# Changing a helical minibinder against a bacterial hydrolase

The binder covered a patch of a bacterial hydrolase made up of strands, loops and short helical stretches, where hydrophobic side chains lay among charged and polar ones.

Target: MIVYVDVDDTLVRSFGSKQIAMSHTQEYVRKLKEAGASLYCWSSGGAEYARRVATEAGLADCFIAYLPKPQVLVDDVLVENWELQQLHPNECRSQAGDELLAAISGTCR

Starting binder: GLSREERLRAVLDLFKELYYERMMAAERGEKYEKTEEDEKMLERLVDIAGGDEEIEEVIVENDVKLDYIAIKGYPYEEVKKIYEEFVRAN

Here is the predicted structure of the unmutated complex.
């Protein structure tokens, strides 16, 4: 299963000049990797920024690649018709997050 | 100086107030918009944490949950449940 993970307000959260780890989301990323997900990290700040933050968080071994977030998609399928699930960071610790892990690993709960 | 326990209590007391305010606004059918003063309060909480990872985690997780409530449109029964669980646990 392919999973894209955001950086700001997902892996880290800023409070003024300080950037603080979102440790539960970072832990969930490790669980996704262990479950067999193919992980990509992306950011509006760009691929190099995404790589740097993920590396500093000790998550570099989890991600296959780093990408900027797009402003424009040239695609014949409307994004609303993509088969896409979105989880908020708060949902990673909920039933929805557990169900995704089970679906990736093939484990029933 | 404040002890670690006093710092944690200060953080928890502030989030109790923040959840309560959202719950009361939701009961009135109103939405709460995060203000510049709210952002400054959160920066002060991070300063109170003093680099303590457990206290920082409490700040981040509750701030994320407040944003999640806002995205959901402040459904009263859900906000009330979150507030009551927070008070019970802390």
């Amino acid at each position: 299963m392919i999973v894209y993970v955001d950086v700001d307000d997902t892996l880290v959260r800023s409070f003024g000049s300080k950037q603080i780890a979102m440790s539960h989301t970072q832990e969930y990323v490790r669980k996704l990797k262990e479950a067999g997900a193919s992980l990509y990290c992306w950011s509006s700040g760009g691929a190099e920024y995404a790589r740097r933050v993920a590396t500093e968080a000790g998550l570099a071994d989890c991600f296959i690649a780093y990408l900027p977030k797009p402003q424009v998609l040239v695609d014949d399928v409307l994004v609303e018709n993509w088969e896409l699930q979105q989880l908020h960071p708060n949902e990673c610790r909920s039933q929805a997050g557990d169900e995704l892990l089970a679906a990736i690993s093939g484990t029933c709960r | 100086g404040l002890s670690r326990e006093e710092r944690l209590r200060a953080v928890l007391d502030l989030f109790k107030e923040l959840y309560y305010e959202r719950m009361m606004a939701a009961e009135r059918g109103e939405k709460y918009e995060k203000t510049e003063e709210d952002e400054k309060m959160l920066e002060r909480l991070v300063d109170i944490a003093g680099g303590d990872e457990e206290i920082e985690e409490v700040i981040v997780e509750n701030d994320v949950k407040l944003d999640y409530i806002a995205i959901k449109g402040y459904p009263y029964e859900e906000v009330k449940k979150i507030y009551e669980e927070f008070v019970r646990a802390n």

The target's strands presented Arg13, Phe15, Lys18 and Ile20, with Met22 and His24 following and the stretch from His88 to Arg93 alongside. The binder met this surface with its second and third helices. All structures and binding effects here were predicted by computation, and none was measured. Each candidate was made from and compared with the reference, the best design so far, which at first was the starting binder.

## V60L

The predicted grip of the V60L candidate loosened. In the binder's third helix, Val60 had nestled against the target's Phe15, Ile20 and Met22. Leucine kept Met22 and reached Arg13 but lost the other two, suggesting that shape mattered as well as hydrophobicity.

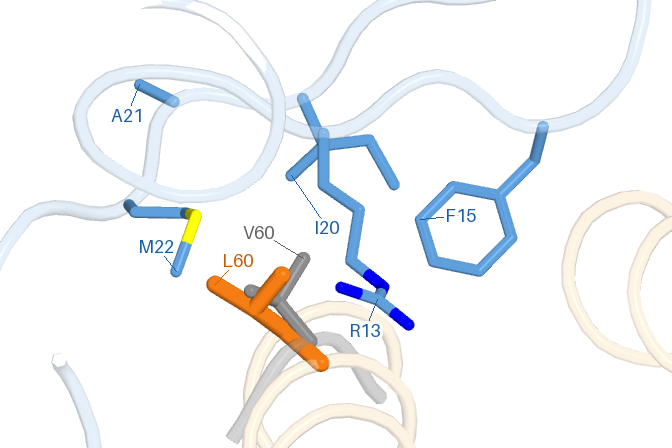
V60L beside target Arg13, Phe15, Ile20, Ala21 and Met22, with the old side chain gray, the new one orange and target residues blue. Dashes in these pictures mark polar contacts in a single prediction; the text counts only contacts that most of the models share.

## E43G and K65S

Carrying E43G and K65S, the binder was predicted to bind less well. Glycine in the second helix gave up Glu43's contacts with target Phe15 and Gly16, while Ser65 in the third gained a hydrogen bond to target Asn90. Glycine also tends to destabilize helices, but neither change could be blamed alone.

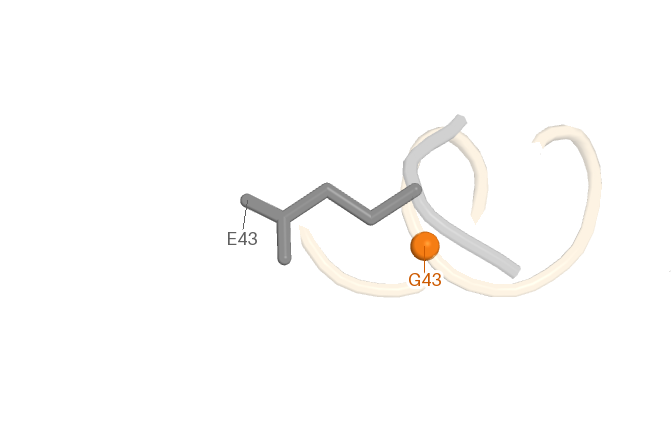
E43G, with the old binder laid onto the new pose and no target residue close enough to draw.

## I71W

With I71W in place, predicted binding was about the same. Binder Ile71 had only grazed the target's His88, whereas tryptophan lay against both His88 and Gln86. Extra contact at this edge apparently bought nothing, and the change was not kept.

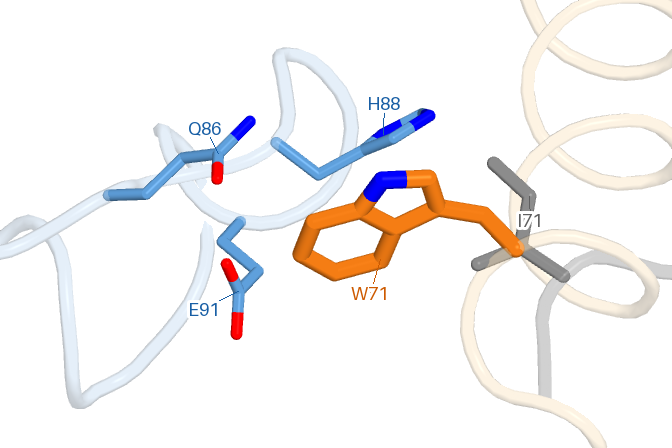
I71W near target Gln86, His88 and Glu91.

## D63Q

The computed verdict on D63Q was greatly reduced binding. Binder Asp63 had formed a salt bridge with target Arg13 and touched Phe15. Neutral glutamine kept only a hydrogen bond to Arg13, probably a poor substitute for paired charges, and binder Leu42 and Glu43 also lost contact with Phe15.

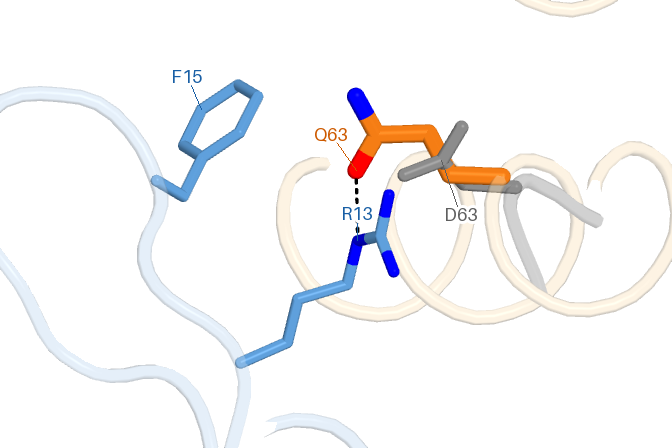
D63Q beside target Arg13 and Phe15.

## L42G and E61Q

For the candidate with L42G and E61Q, modelled binding deteriorated. Binder Leu42 had rested on target Phe15, which glycine scarcely reached. Gln61 lost both Glu61's salt bridge to target Arg93 and its contact with His24. Either loss could have contributed.

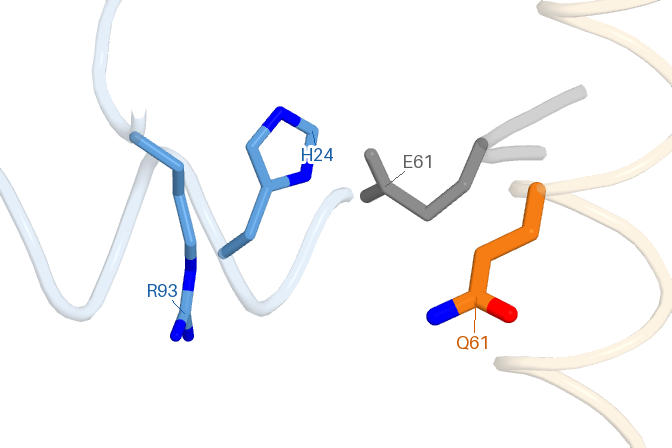
E61Q with target His24 and Arg93.

## V64F and Y68M

In the candidate with V64F and Y68M, predicted recognition of the target was poorer. Phe64 retained valine's partners, target Arg13 and Met22. Binder Tyr68 had lain against His88, Asn90 and Glu91, hydrogen-bonding to the last, while methionine made no lasting contact. Losing the ring and its hydroxyl was a plausible cause, though the larger Phe64 may also have mattered.

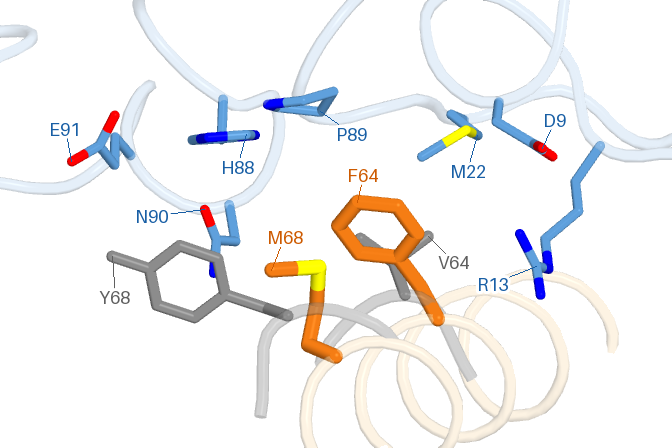
V64F and Y68M among target Asp9, Arg13, Met22 and His88 through Glu91.

## D63Q and V64D

The modelled grip of the candidate with D63Q and V64D loosened sharply. Binder Asp64 gained a salt bridge to target Arg93 and a hydrogen bond to the Asn90 backbone, but position 63 again lost its salt bridge to Arg13. D63Q alone had already been very costly, and these new bonds did not rescue it.

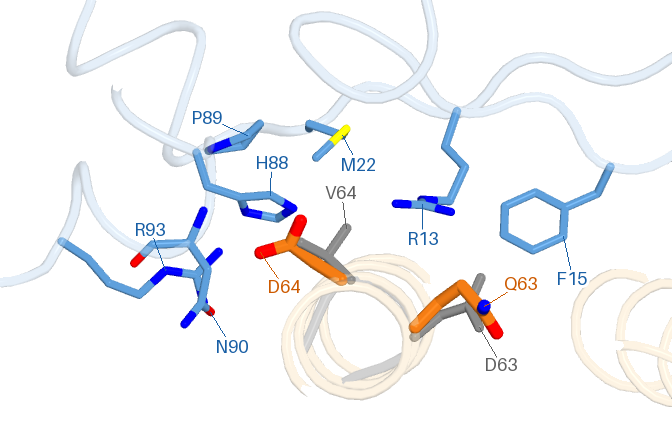
V64D and D63Q with target Arg13, Phe15, Met22, Asn90 and Arg93.

## D67F

Carrying D67F, the binder was severely impaired in predicted binding. Binder Asp67, one helical turn from Asp63, had made a second salt bridge to target Arg13, which phenylalanine could not form. The candidate could not be placed reliably on the target, so its new contacts were unknown.

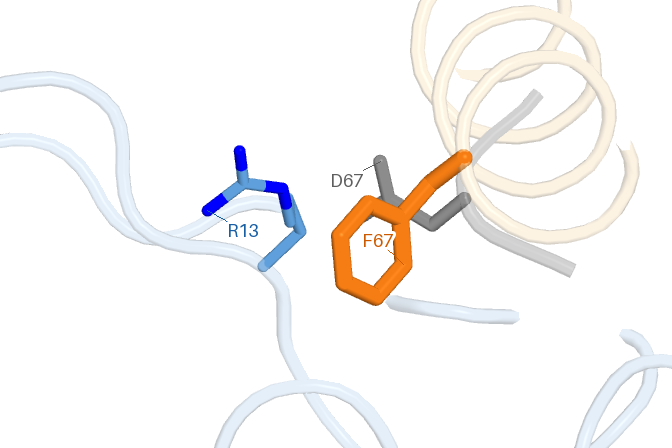
D67F and target Arg13.

## V46F and E56F

With V46F and E56F in place, computed binding was much weaker. Binder Val46 had touched target Phe15, Lys18 and Ile20, but Phe46 kept only Phe15. Phe56 added Lys18 to glutamate's contact with Ile20. Two large rings may have crowded the strands, although their effects were not separated.

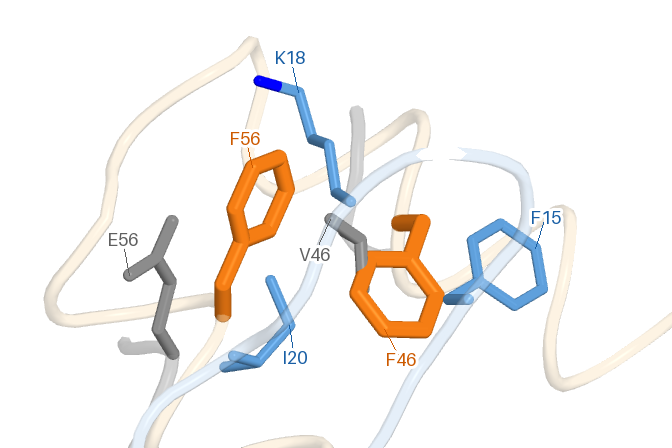
V46F and E56F beside target Phe15, Lys18 and Ile20.

## K65E

The predicted verdict on K65E was essentially unchanged binding. Binder Lys65 had just brushed target Asn90, and glutamate hydrogen-bonded to it, as serine had earlier. A bond here seemed worth little, perhaps because water could serve equally well. The reference stayed as it was.

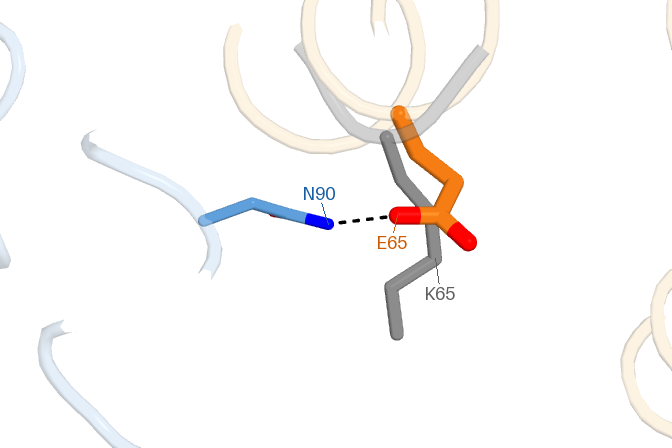
K65E near target Asn90.

## L42A and E43Q

For the candidate with L42A and E43Q, predicted binding deteriorated markedly. Binder Ala42 still touched target Phe15, but Gln43 lost it and hardly reached Gly16. Thinner coverage of the Phe15 ring may have contributed, though the contacts did not explain why this pair cost more than those containing glycine.

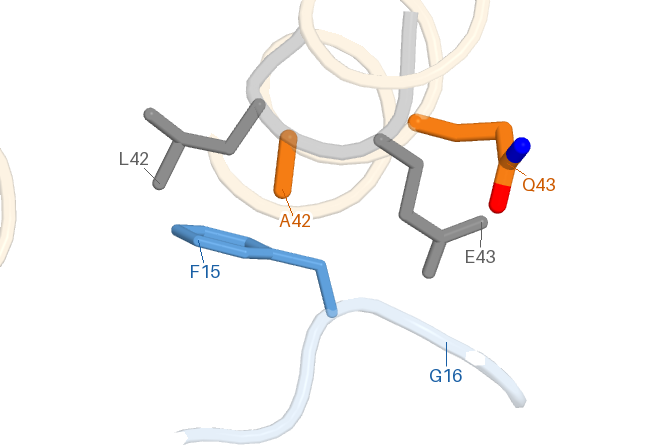
E43Q and L42A beside target Phe15 and Gly16.

## Y68Q

In the Y68Q candidate, modelled recognition was poorer. Glutamine only skimmed target Asn90, giving up tyrosine's packing and its hydrogen bond to Glu91. Like methionine, this flexible side chain seemed unable to replace the broad aromatic ring.

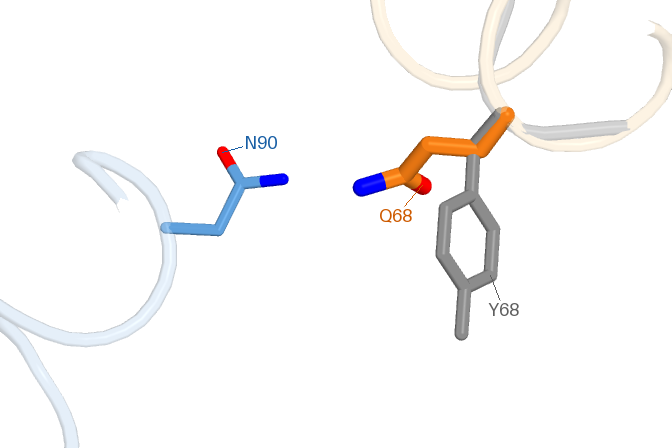
Y68Q near target Asn90, with the old binder laid onto the new pose.

## E27K and E61D

The predicted grip of the candidate with E27K and E61D tightened. Position 27, in the binder's first helix, made no lasting target contact before or after. The shorter Asp61 kept the salt bridge to target Arg93 and hydrogen-bonded to His24, which glutamate had merely rested against. That bond offered a plausible explanation, but neither change was tested alone. Both entered the new reference.

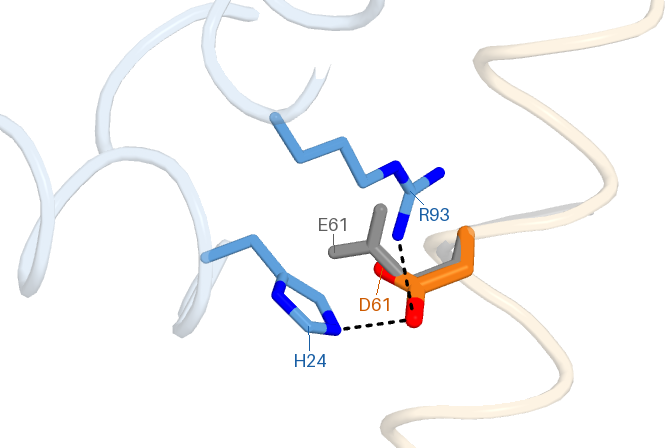
E61D with target His24 and Arg93.

## D63R

Carrying D63R, the binder was predicted to bind far less well. Arginine put a positive charge where binder Asp63 had paired with target Arg13, and no trustworthy pose emerged. Together with D63Q, this suggested that the position needed its negative charge.

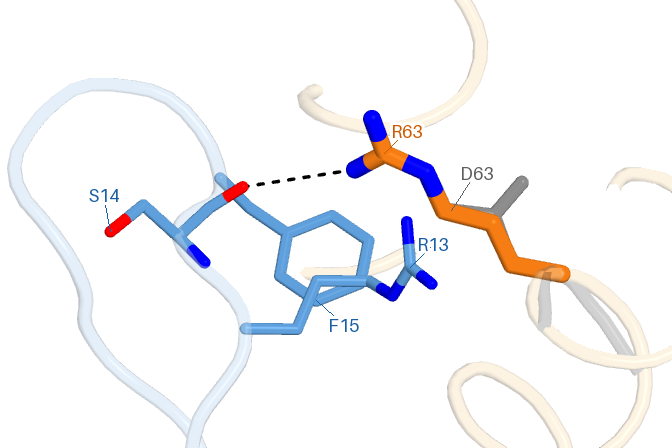
D63R near target Arg13, Ser14 and Phe15.

## E57Y

With E57Y in place, modelled binding was much weaker. In the reference, binder Glu57 had hydrogen-bonded to target Ser23 and His24. The tyrosine candidate had no dependable pose, perhaps because a bulky, neutral ring could not reproduce the carboxylate's bonds.

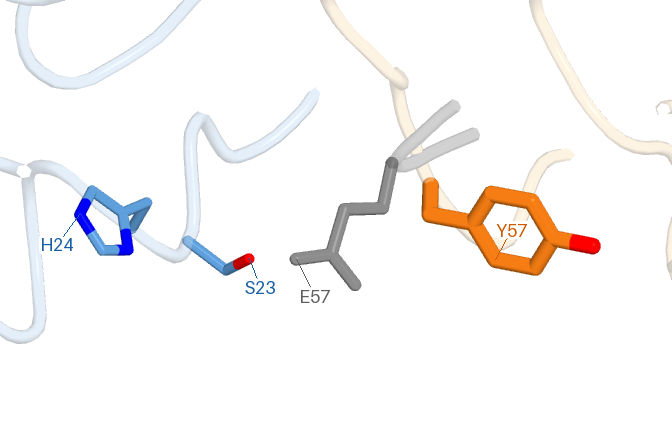
E57Y near target Ser23 and His24.

## E39K

The computed verdict on E39K was improved binding. Neither glutamate nor lysine at this second-helix position made lasting contact with the target, so contacts did not explain the gain. An effect on overall charge or helix stability was possible. The change was carried into the reference.

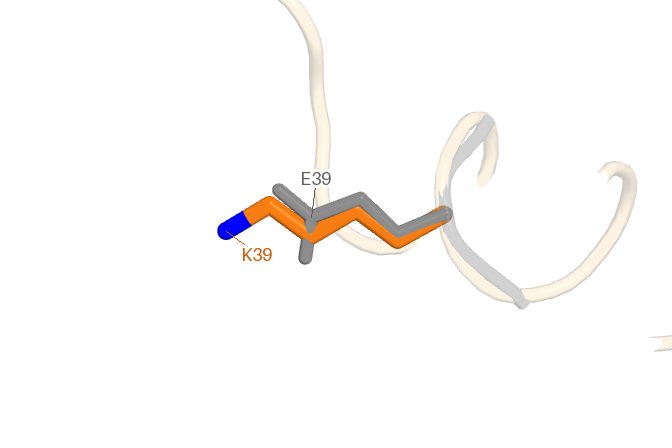
E39K, with no target residue close enough to draw.

## V46G

For the V46G candidate, predicted binding deteriorated steeply. Glycine scarcely met the target's Phe15, Lys18 and Ile20, all of which valine had touched, and binder Glu43 lost Phe15 too. Lost packing and a more flexible helix were likely causes. With the earlier phenylalanine pair, this hinted at a preference for a compact hydrophobic side chain.

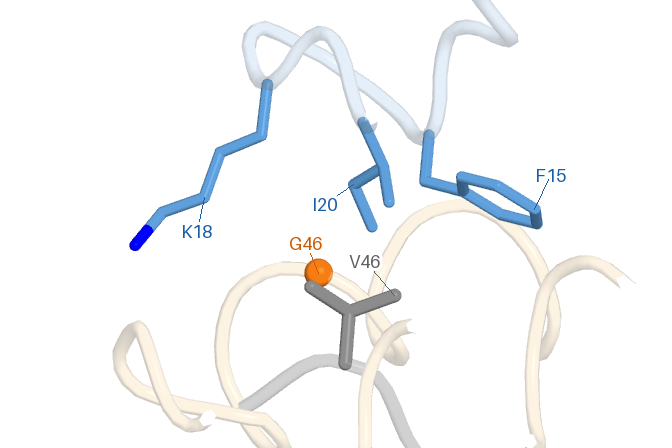
V46G beside target Phe15, Lys18 and Ile20.

## What the target favored

The best design carried E27K, E39K and E61D. It was predicted to bind far better than the starting binder, with a confidently modelled interface.

Final binder: GLSREERLRAVLDLFKELYYERMMAAKRGEKYEKTEEDKKMLERLVDIAGGDEEIEEVIVDNDVKLDYIAIKGYPYEEVKKIYEEFVRAN

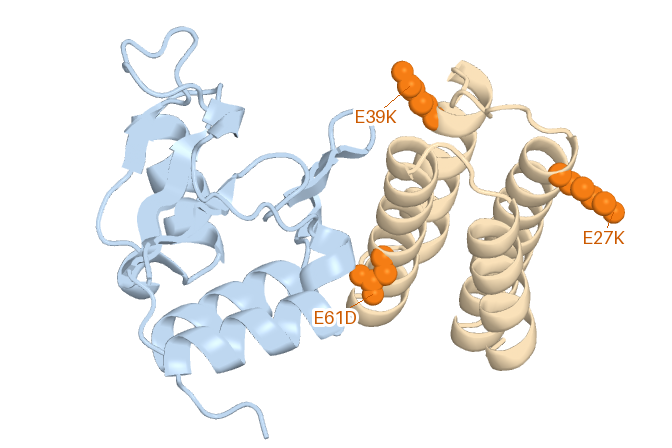
The final complex, with the target pale blue, the binder pale orange and side chains that differ from the start as orange spheres.

The predictions favored a closely fitted hydrophobic center over the target's Phe15, Ile20 and Met22. Valine suited binder positions 46 and 60, supported by Leu42, Glu43, Ile59 and Val64, although those four were never changed alone.

Around that center, they favored acidic binder residues: Asp63 and Asp67 for target Arg13, Glu57 for Ser23 and His24, and Asp61 for His24 and Arg93. Binder Tyr68 supplied a ring and hydroxyl for the target's His88, Asn90 and Glu91. Lysines at 27 and 39 accompanied the gains without steady target contact, and only Lys39 was shown to help on its own.

The predictions argued against removing the interface acids, replacing Tyr68 with a flexible side chain, or putting glycine or bulkier residues into the hydrophobic center. Added contacts at binder positions 65 and 71 brought no predicted benefit.